# Side-chain changes in a nanobody against a Bacillales carrier domain-containing protein

The starting design is a nanobody that sits with all three CDR loops against a largely helical face of its target, a carrier domain-containing protein from Bacillales.

Target sequence: MTTNMLIEEIKGALEEVLNTKEERPIGLETSLFEELHLDSTSVLELLMTLEDRIDGLEIDPDELEPEVFSTVGSLAEYIERQLVAV

Starting nanobody: EVQLVESGGGLVQPGGSLTLSCAASGSLSGLLLEAWYRQAPGKKRELVAGILLRGMLHYMDSVKGRFTISRDNAKNSVYLQMNSLRAEDTAVYYCAAFLKPGSKRYQFYWGQGTLVTVSS

Computed backbone of the complex, before any changes:
């Protein structure tokens, strides 16, 4: 899965969780909490949605650091690591 | 299986304080979120405070500076310290735990709720 495809999957998952269409550009530096206003419940829904949408993704809560959710980029980086490890 | 038991609700005057407790029994393997939600009559359930992942604390804006969420690992319990209570804090408060113990396995547990009434 290319980085651009992964960003599009993350954008789609965010729109599903937030129940809205985000029209502004979403890039690697987009902040999940400050710009997209996720809360703790939305983060949980995001994780579930991503595991459902991305085949082979297995999220491990014991290795999941809060910094993963700083930006779209940090989340994409985490997912790429999980897909490669499989 | 996890069971969550809330306690500490009651009637309190505006400006008063209460401490809610949530005791968990069972395994918290794969813990993602421990949280307090509340629901006032005629309103949707809303997240009040949570401990996400390995300790990221979150509070809804209207309770920041007044409420504090904390965890006692030895007692397997989560607390909500509520200070400077206001009439709009009146609600049933629910403890919740969200776990991911395995691949694509999610477990969601809710307590029965404890009533907090803030009234003169």
């Amino acid at each position: 899965m290319t980085t651009n495809m992964l960003i599009e999957e993350i954008k789609g998952a965010l729109e599903e969780v937030l129940n809205t269409k985000e029209e502004r550009p979403i890039g690697l530096e987009t902040s999940l909490f400050e710009e997209l206003h996720l809360d703790s419940t939305s983060v949980l829904e995001l994780l579930m949605t991503l595991e459902d949408r991305i085949d082979g993704l297995e999220i491990d809560p014991d290795e999941l650091e809060p910094e993963v959710f700083s930006t779209v980029g940090s989340l994409a980086e985490y997912i790429e690591r999980q897909l490669v490890a499989v | 299986e996890v069971q969550l038991v809330e306690s500490g609700g009651g009637l309190v005057q505006p400006g008063g304080s209460l401490t809610l407790s949530c005791a968990a029994s069972g395994s918290l393997s794969g813990l993602l979120l421990e949280a307090w939600y509340r629901q006032a009559p005629g309103k949707k359930r809303e997240l009040v405070a949570g401990i996400l992942l390995r300790g990221m604390l979150h509070y809804m804006d209207s309770v920041k500076g007044r409420f504090t969420i904390s965890r006692d690992n030895a007692k397997n319990s989560v607390y909500l310290q509520m200070n400077s209570l206001r009439a709009e804090d009146t609600a049933v408060y629910y403890c919740a735990a969200f776990l991911k113990p395995g691949s694509k396995r999610y477990q969601f547990y809710w307590g029965q709720g404890t009533l907090v009434t803030v009234s003169s």

Nonpolar binder residues cover target V43, L44, M48, P61 and F69, with target D39 and E51 at the edges. Numbering is sequential along each chain and follows no antibody scheme. All structures and binding outcomes here are computed, not measured. Each candidate is compared with the parent sequence, the best design so far, and changes always name binder residues.

## 1. K100V

Problem: In CDR3, K100 forms a salt bridge with target E51, hydrogen-bonds to the I59 backbone and lies against I59 and P61. What does K100V do?

Solution: The candidate is expected to be a much weaker binder, with no reliable pose. Short, uncharged valine can make neither polar link, which probably explains the loss.

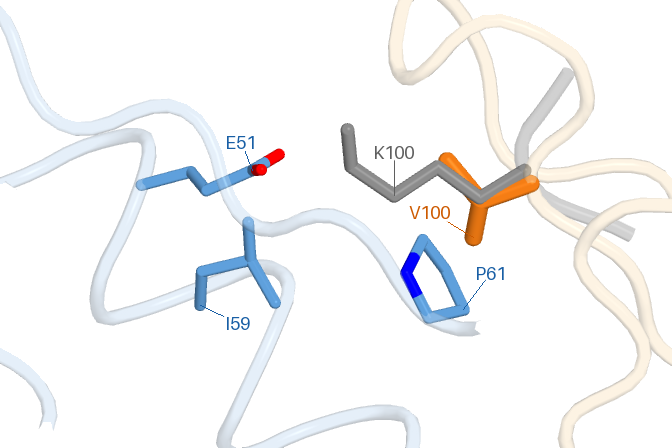
K100V beside target E51, I59 and P61, with the old side chain gray, the new one orange and target residues blue. In every panel, a dashed line is a polar contact in that particular model; only those that persist from model to model count as bonds in the text.

## 2. K104M

Problem: K104, also in CDR3, touches target E51 and hydrogen-bonds to its backbone. How does K104M fare?

Solution: A weaker binder is expected, and its placement is uncertain. Methionine has similar reach, so the missing amino group is the likely cause.

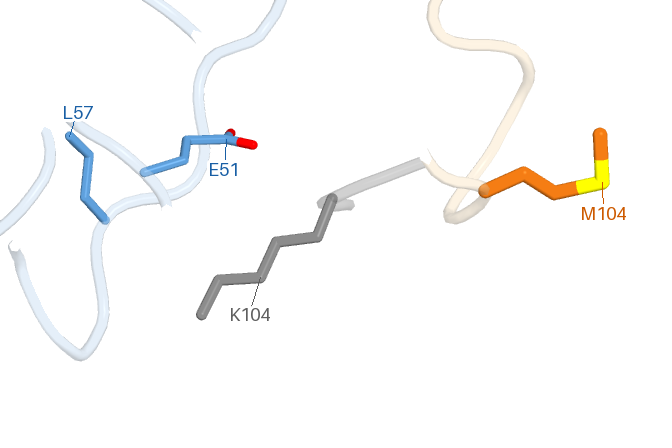
K104M overlaid on the parent's pose, near target E51 and L57.

## 3. L52T

Problem: L52 in CDR2 rests on V43 in a target helix. What follows from L52T?

Solution: This is expected to be a far weaker binder. No dependable pose emerges, but the shorter, more polar threonine presumably covers that nonpolar spot poorly.

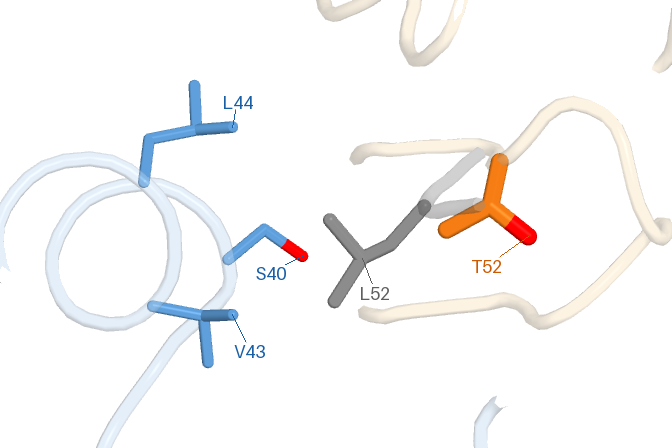
L52T overlaid on the parent's pose, near target S40, V43 and L44.

## 4. L52I+Y106N

Problem: Binder L52 contacts target V43, while Y106 in CDR3 touches target M48 and hydrogen-bonds to E51. What about L52I+Y106N?

Solution: The pair is expected to make a weaker binder, whose contacts are unclear. Altered branching at 52 or loss of the ring at 106 could be responsible; this candidate cannot separate them.

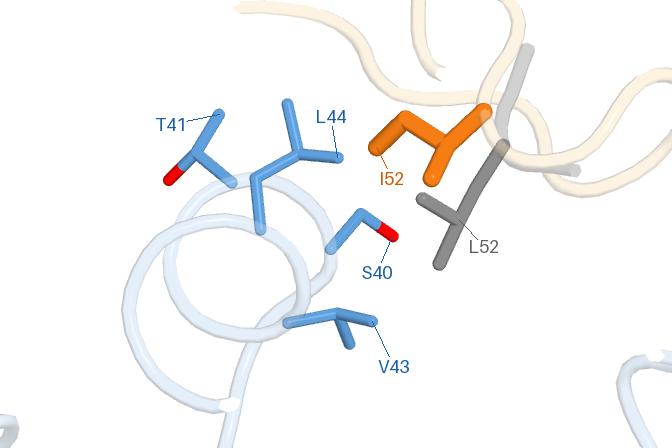
L52I with target S40, T41, V43 and L44.

## 5. M56P

Problem: M56 in CDR2 lies against target F33 and P66. How does M56P compare?

Solution: Predicted binding is about the same, and the parent sequence stays. Proline still touches target P66 but no longer F33, suggesting that the latter contact contributes little.

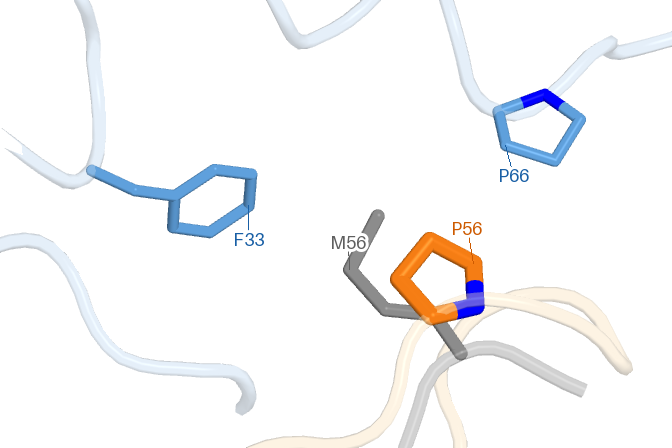
M56P with target F33 and P66.

## 6. L52S

Problem: What happens when L52S places serine where the binder's leucine meets target V43?

Solution: The expectation is a weaker binder, without a trustworthy pose. Small, polar serine probably gives up leucine's nonpolar fit. The contacts do not explain why it costs less than threonine.

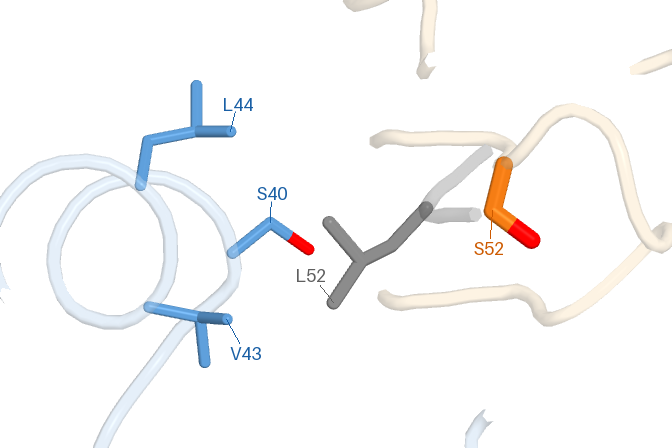
L52S overlaid on the parent's pose, near target S40, V43 and L44.

## 7. L53D+F98L

Problem: L53 in CDR2 sits against target L64 and F69, and F98 in CDR3 against target L44. What does L53D+F98L give?

Solution: It is expected to give a much weaker binder, which cannot be placed reliably. A carboxylate on nonpolar surface is plausibly costly, though the smaller side chain at 98 may share the blame.

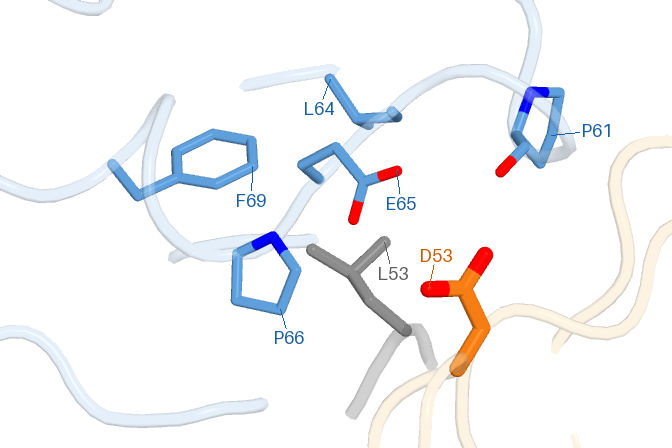
L53D overlaid on the parent's pose, near target L64, P66 and F69.

## 8. L31F

Problem: L31 in CDR1 only grazes target P61. What is the effect of L31F?

Solution: The candidate is expected to be a weaker binder, with an uncertain pose. So marginal a contact does not explain this, although the ring might disturb the loop.

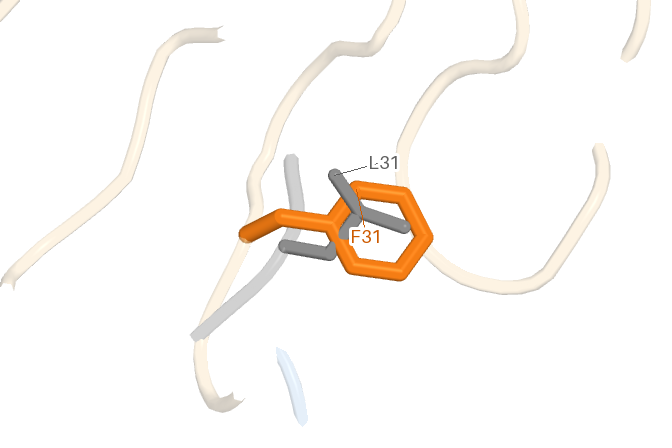
L31F, with no target residue close enough to be drawn.

## 9. L52R

Problem: L52R exchanges the binder's leucine on target V43 for arginine. How does it fare?

Solution: A far weaker binder is expected, and no clear pose results. Like threonine and serine, arginine probably fails to reproduce leucine's nonpolar fit, and it adds bulk and charge.

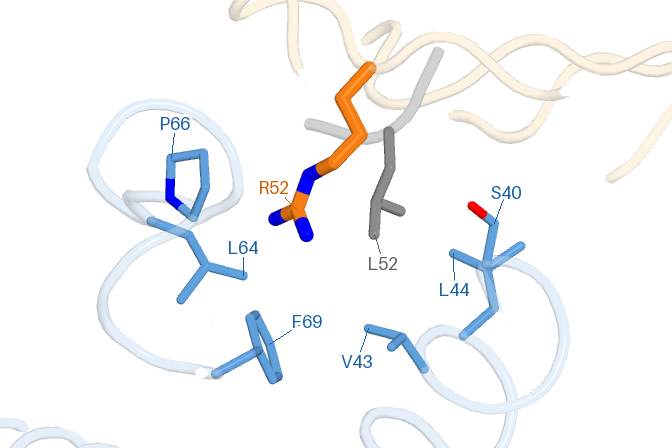
L52R overlaid on the parent's pose, with target residues including V43, L44 and F69.

## 10. H58E

Problem: H58 in CDR2 lies against target D39. What does H58E do?

Solution: This candidate is expected to be a stronger binder and becomes the parent sequence. Glutamate still touches target D39 and hydrogen-bonds to both the backbone and side chain of S40. Elsewhere, binder R54 gains a salt bridge with target D62. These links apparently outweigh having a like charge near D39.

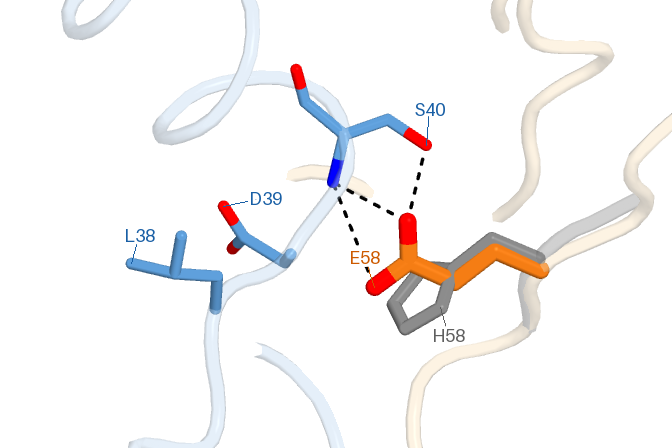
H58E with target L38, D39 and S40.

## 11. G30L

Problem: G30 in CDR1 lightly brushes target P61 and D62. What comes of G30L?

Solution: The result is expected to be a much weaker binder, with no settled pose. The loop may depend on glycine's small size or backbone freedom.

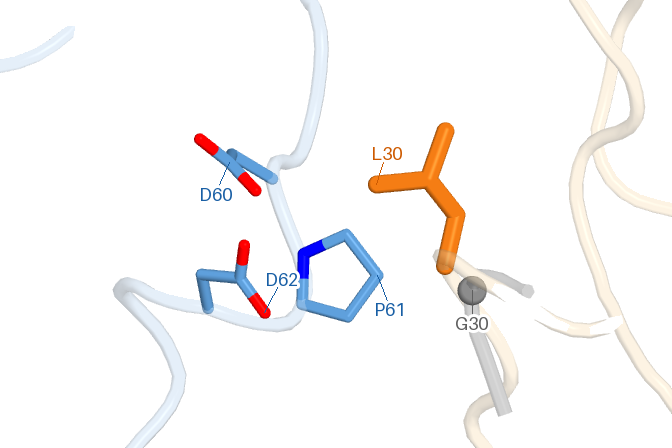
G30L with target D60, P61 and D62.

## 12. L53R

Problem: Binder L53 now nestles against target L64, P66 and F69. How does L53R compare?

Solution: It is expected to be a far weaker binder, and its contacts cannot be assigned. This nonpolar patch probably accepts charge poorly, consistent with the candidate containing L53D.

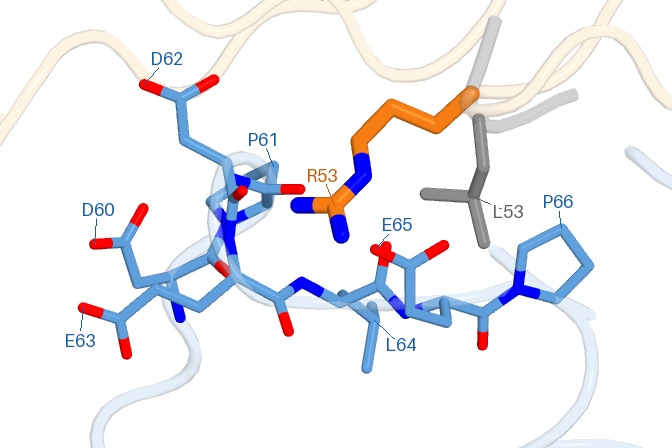
L53R overlaid on the parent's pose, beside target residues D60 through P66.

## 13. Y106F

Problem: Binder Y106 touches target M48 and hydrogen-bonds to E51. What happens when Y106F removes its hydroxyl?

Solution: An equally good binder, or nearly so, is expected, and tyrosine stays. Phenylalanine lies against target E51, I59 and P61, while binder F98 picks up target M48 and other contacts come and go. The rearranged packing may offset the lost hydrogen bond.

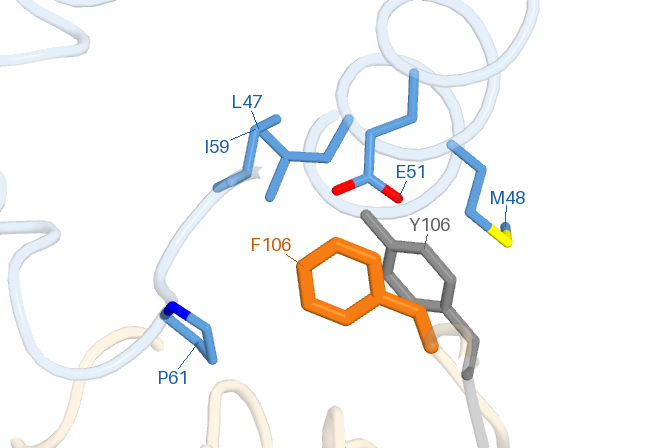
Y106F with target L47, M48, E51, I59 and P61.

## 14. E58W

Problem: Binder E58 sits against the like-charged target D39 and hydrogen-bonds to S40. What does E58W bring?

Solution: The candidate is expected to be a weaker binder. Tryptophan touches target F33 and D39, but the bonds to S40 vanish, as does the bridge from binder R54 to target D62. Added packing seems a poor substitute for those polar links.

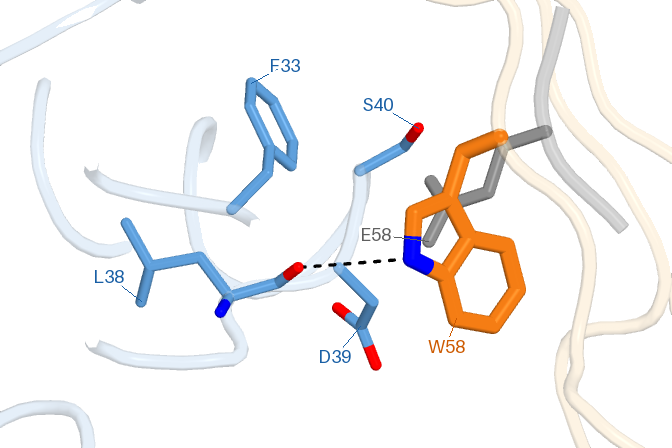
E58W with target F33, L38, D39 and S40.

## 15. L32I

Problem: L32 in CDR1 contacts target L44 and P61. How does the isomer swap L32I fare?

Solution: A stronger binder is expected, so L32I joins H58E in the parent sequence. Isoleucine keeps both contacts and adds target L47. Binder Y106 and F108 now reach target L44, while binder L33 leaves it and R54 loses its salt bridge. The different branching probably fits this helix better.

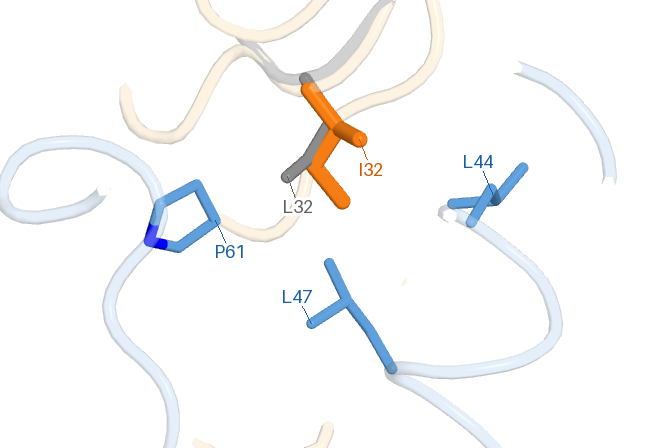
L32I with target L44, L47 and P61.

## 16. G30N

Problem: The backbone of binder G30 now hydrogen-bonds to target D62. What does G30N do?

Solution: This is expected to be a weaker binder. Asparagine keeps that bond, adds another to target D62 and touches P61, so its own contacts do not explain the result. Replacing glycine may again strain the loop; elsewhere, binder S103 loses a hydrogen bond to target E58.

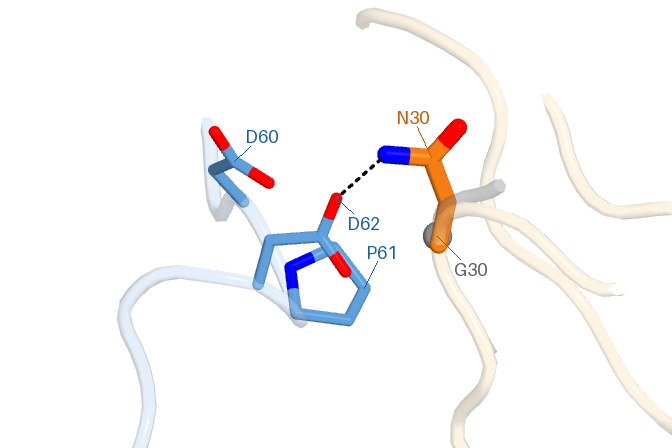
G30N with target D60, P61 and D62.

## 17. L31I+F108W

Problem: Binder L31 skims target P61 and D62, and F108 in CDR3 rests on target L44 and M48. What follows from L31I+F108W?

Solution: The candidate is expected to be a stronger binder, and both changes are kept. I31 remains peripheral, and W108 retains target L44 but not M48. Binder L33 regains target L44, and binder R54 hydrogen-bonds to the backbone of target P61 and L64, though binder Y37 and S103 lose hydrogen bonds. A subtle reseating may explain the gain, but neither change can be credited alone.

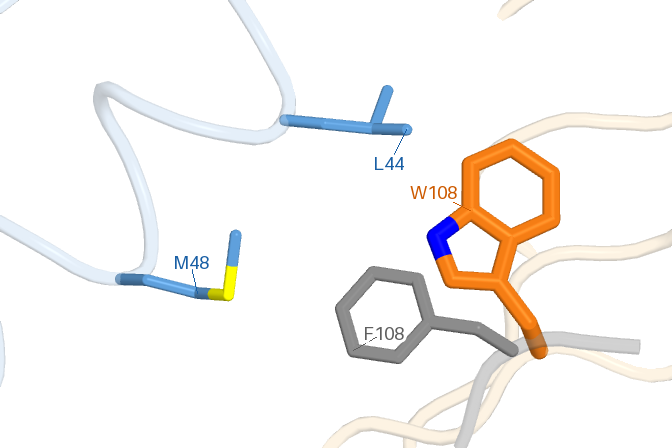
F108W with target L44 and M48.

## What the target wants from a binder

The best design overall carries L31I+L32I+H58E+F108W. It is expected to be a far stronger binder than the start, and its interface is modelled with confidence.

Final sequence: EVQLVESGGGLVQPGGSLTLSCAASGSLSGIILEAWYRQAPGKKRELVAGILLRGMLEYMDSVKGRFTISRDNAKNSVYLQMNSLRAEDTAVYYCAAFLKPGSKRYQWYWGQGTLVTVSS

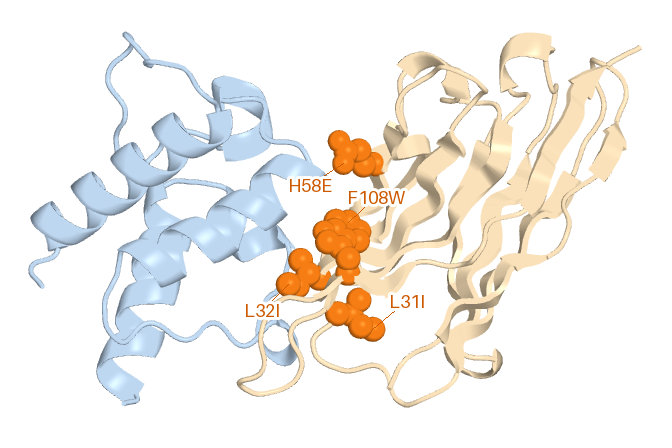
The final complex, with the target pale blue, the binder pale orange and side chains that differ from the start as orange spheres.

The predictions favor a nonpolar core. Binder L52 covers target V43, binder L53 covers target L64, P66 and F69, and binder I32 spans target L44, L47 and P61. Aromatic residues at binder positions 98, 106 and 108 line the helix bearing target L44 and M48, although W108 is supported only together with I31.

Around that core, they favor polar anchors: lysine at binder position 100 for target E51, lysine over methionine at 104, and glutamate at 58 for target S40. Proline at 56 and phenylalanine at 106 appear tolerated without benefit.

The predictions argue against polar or charged replacements for binder L52, charge at 53, phenylalanine at 31, tryptophan at 58, and trading glycine at 30 for leucine or asparagine.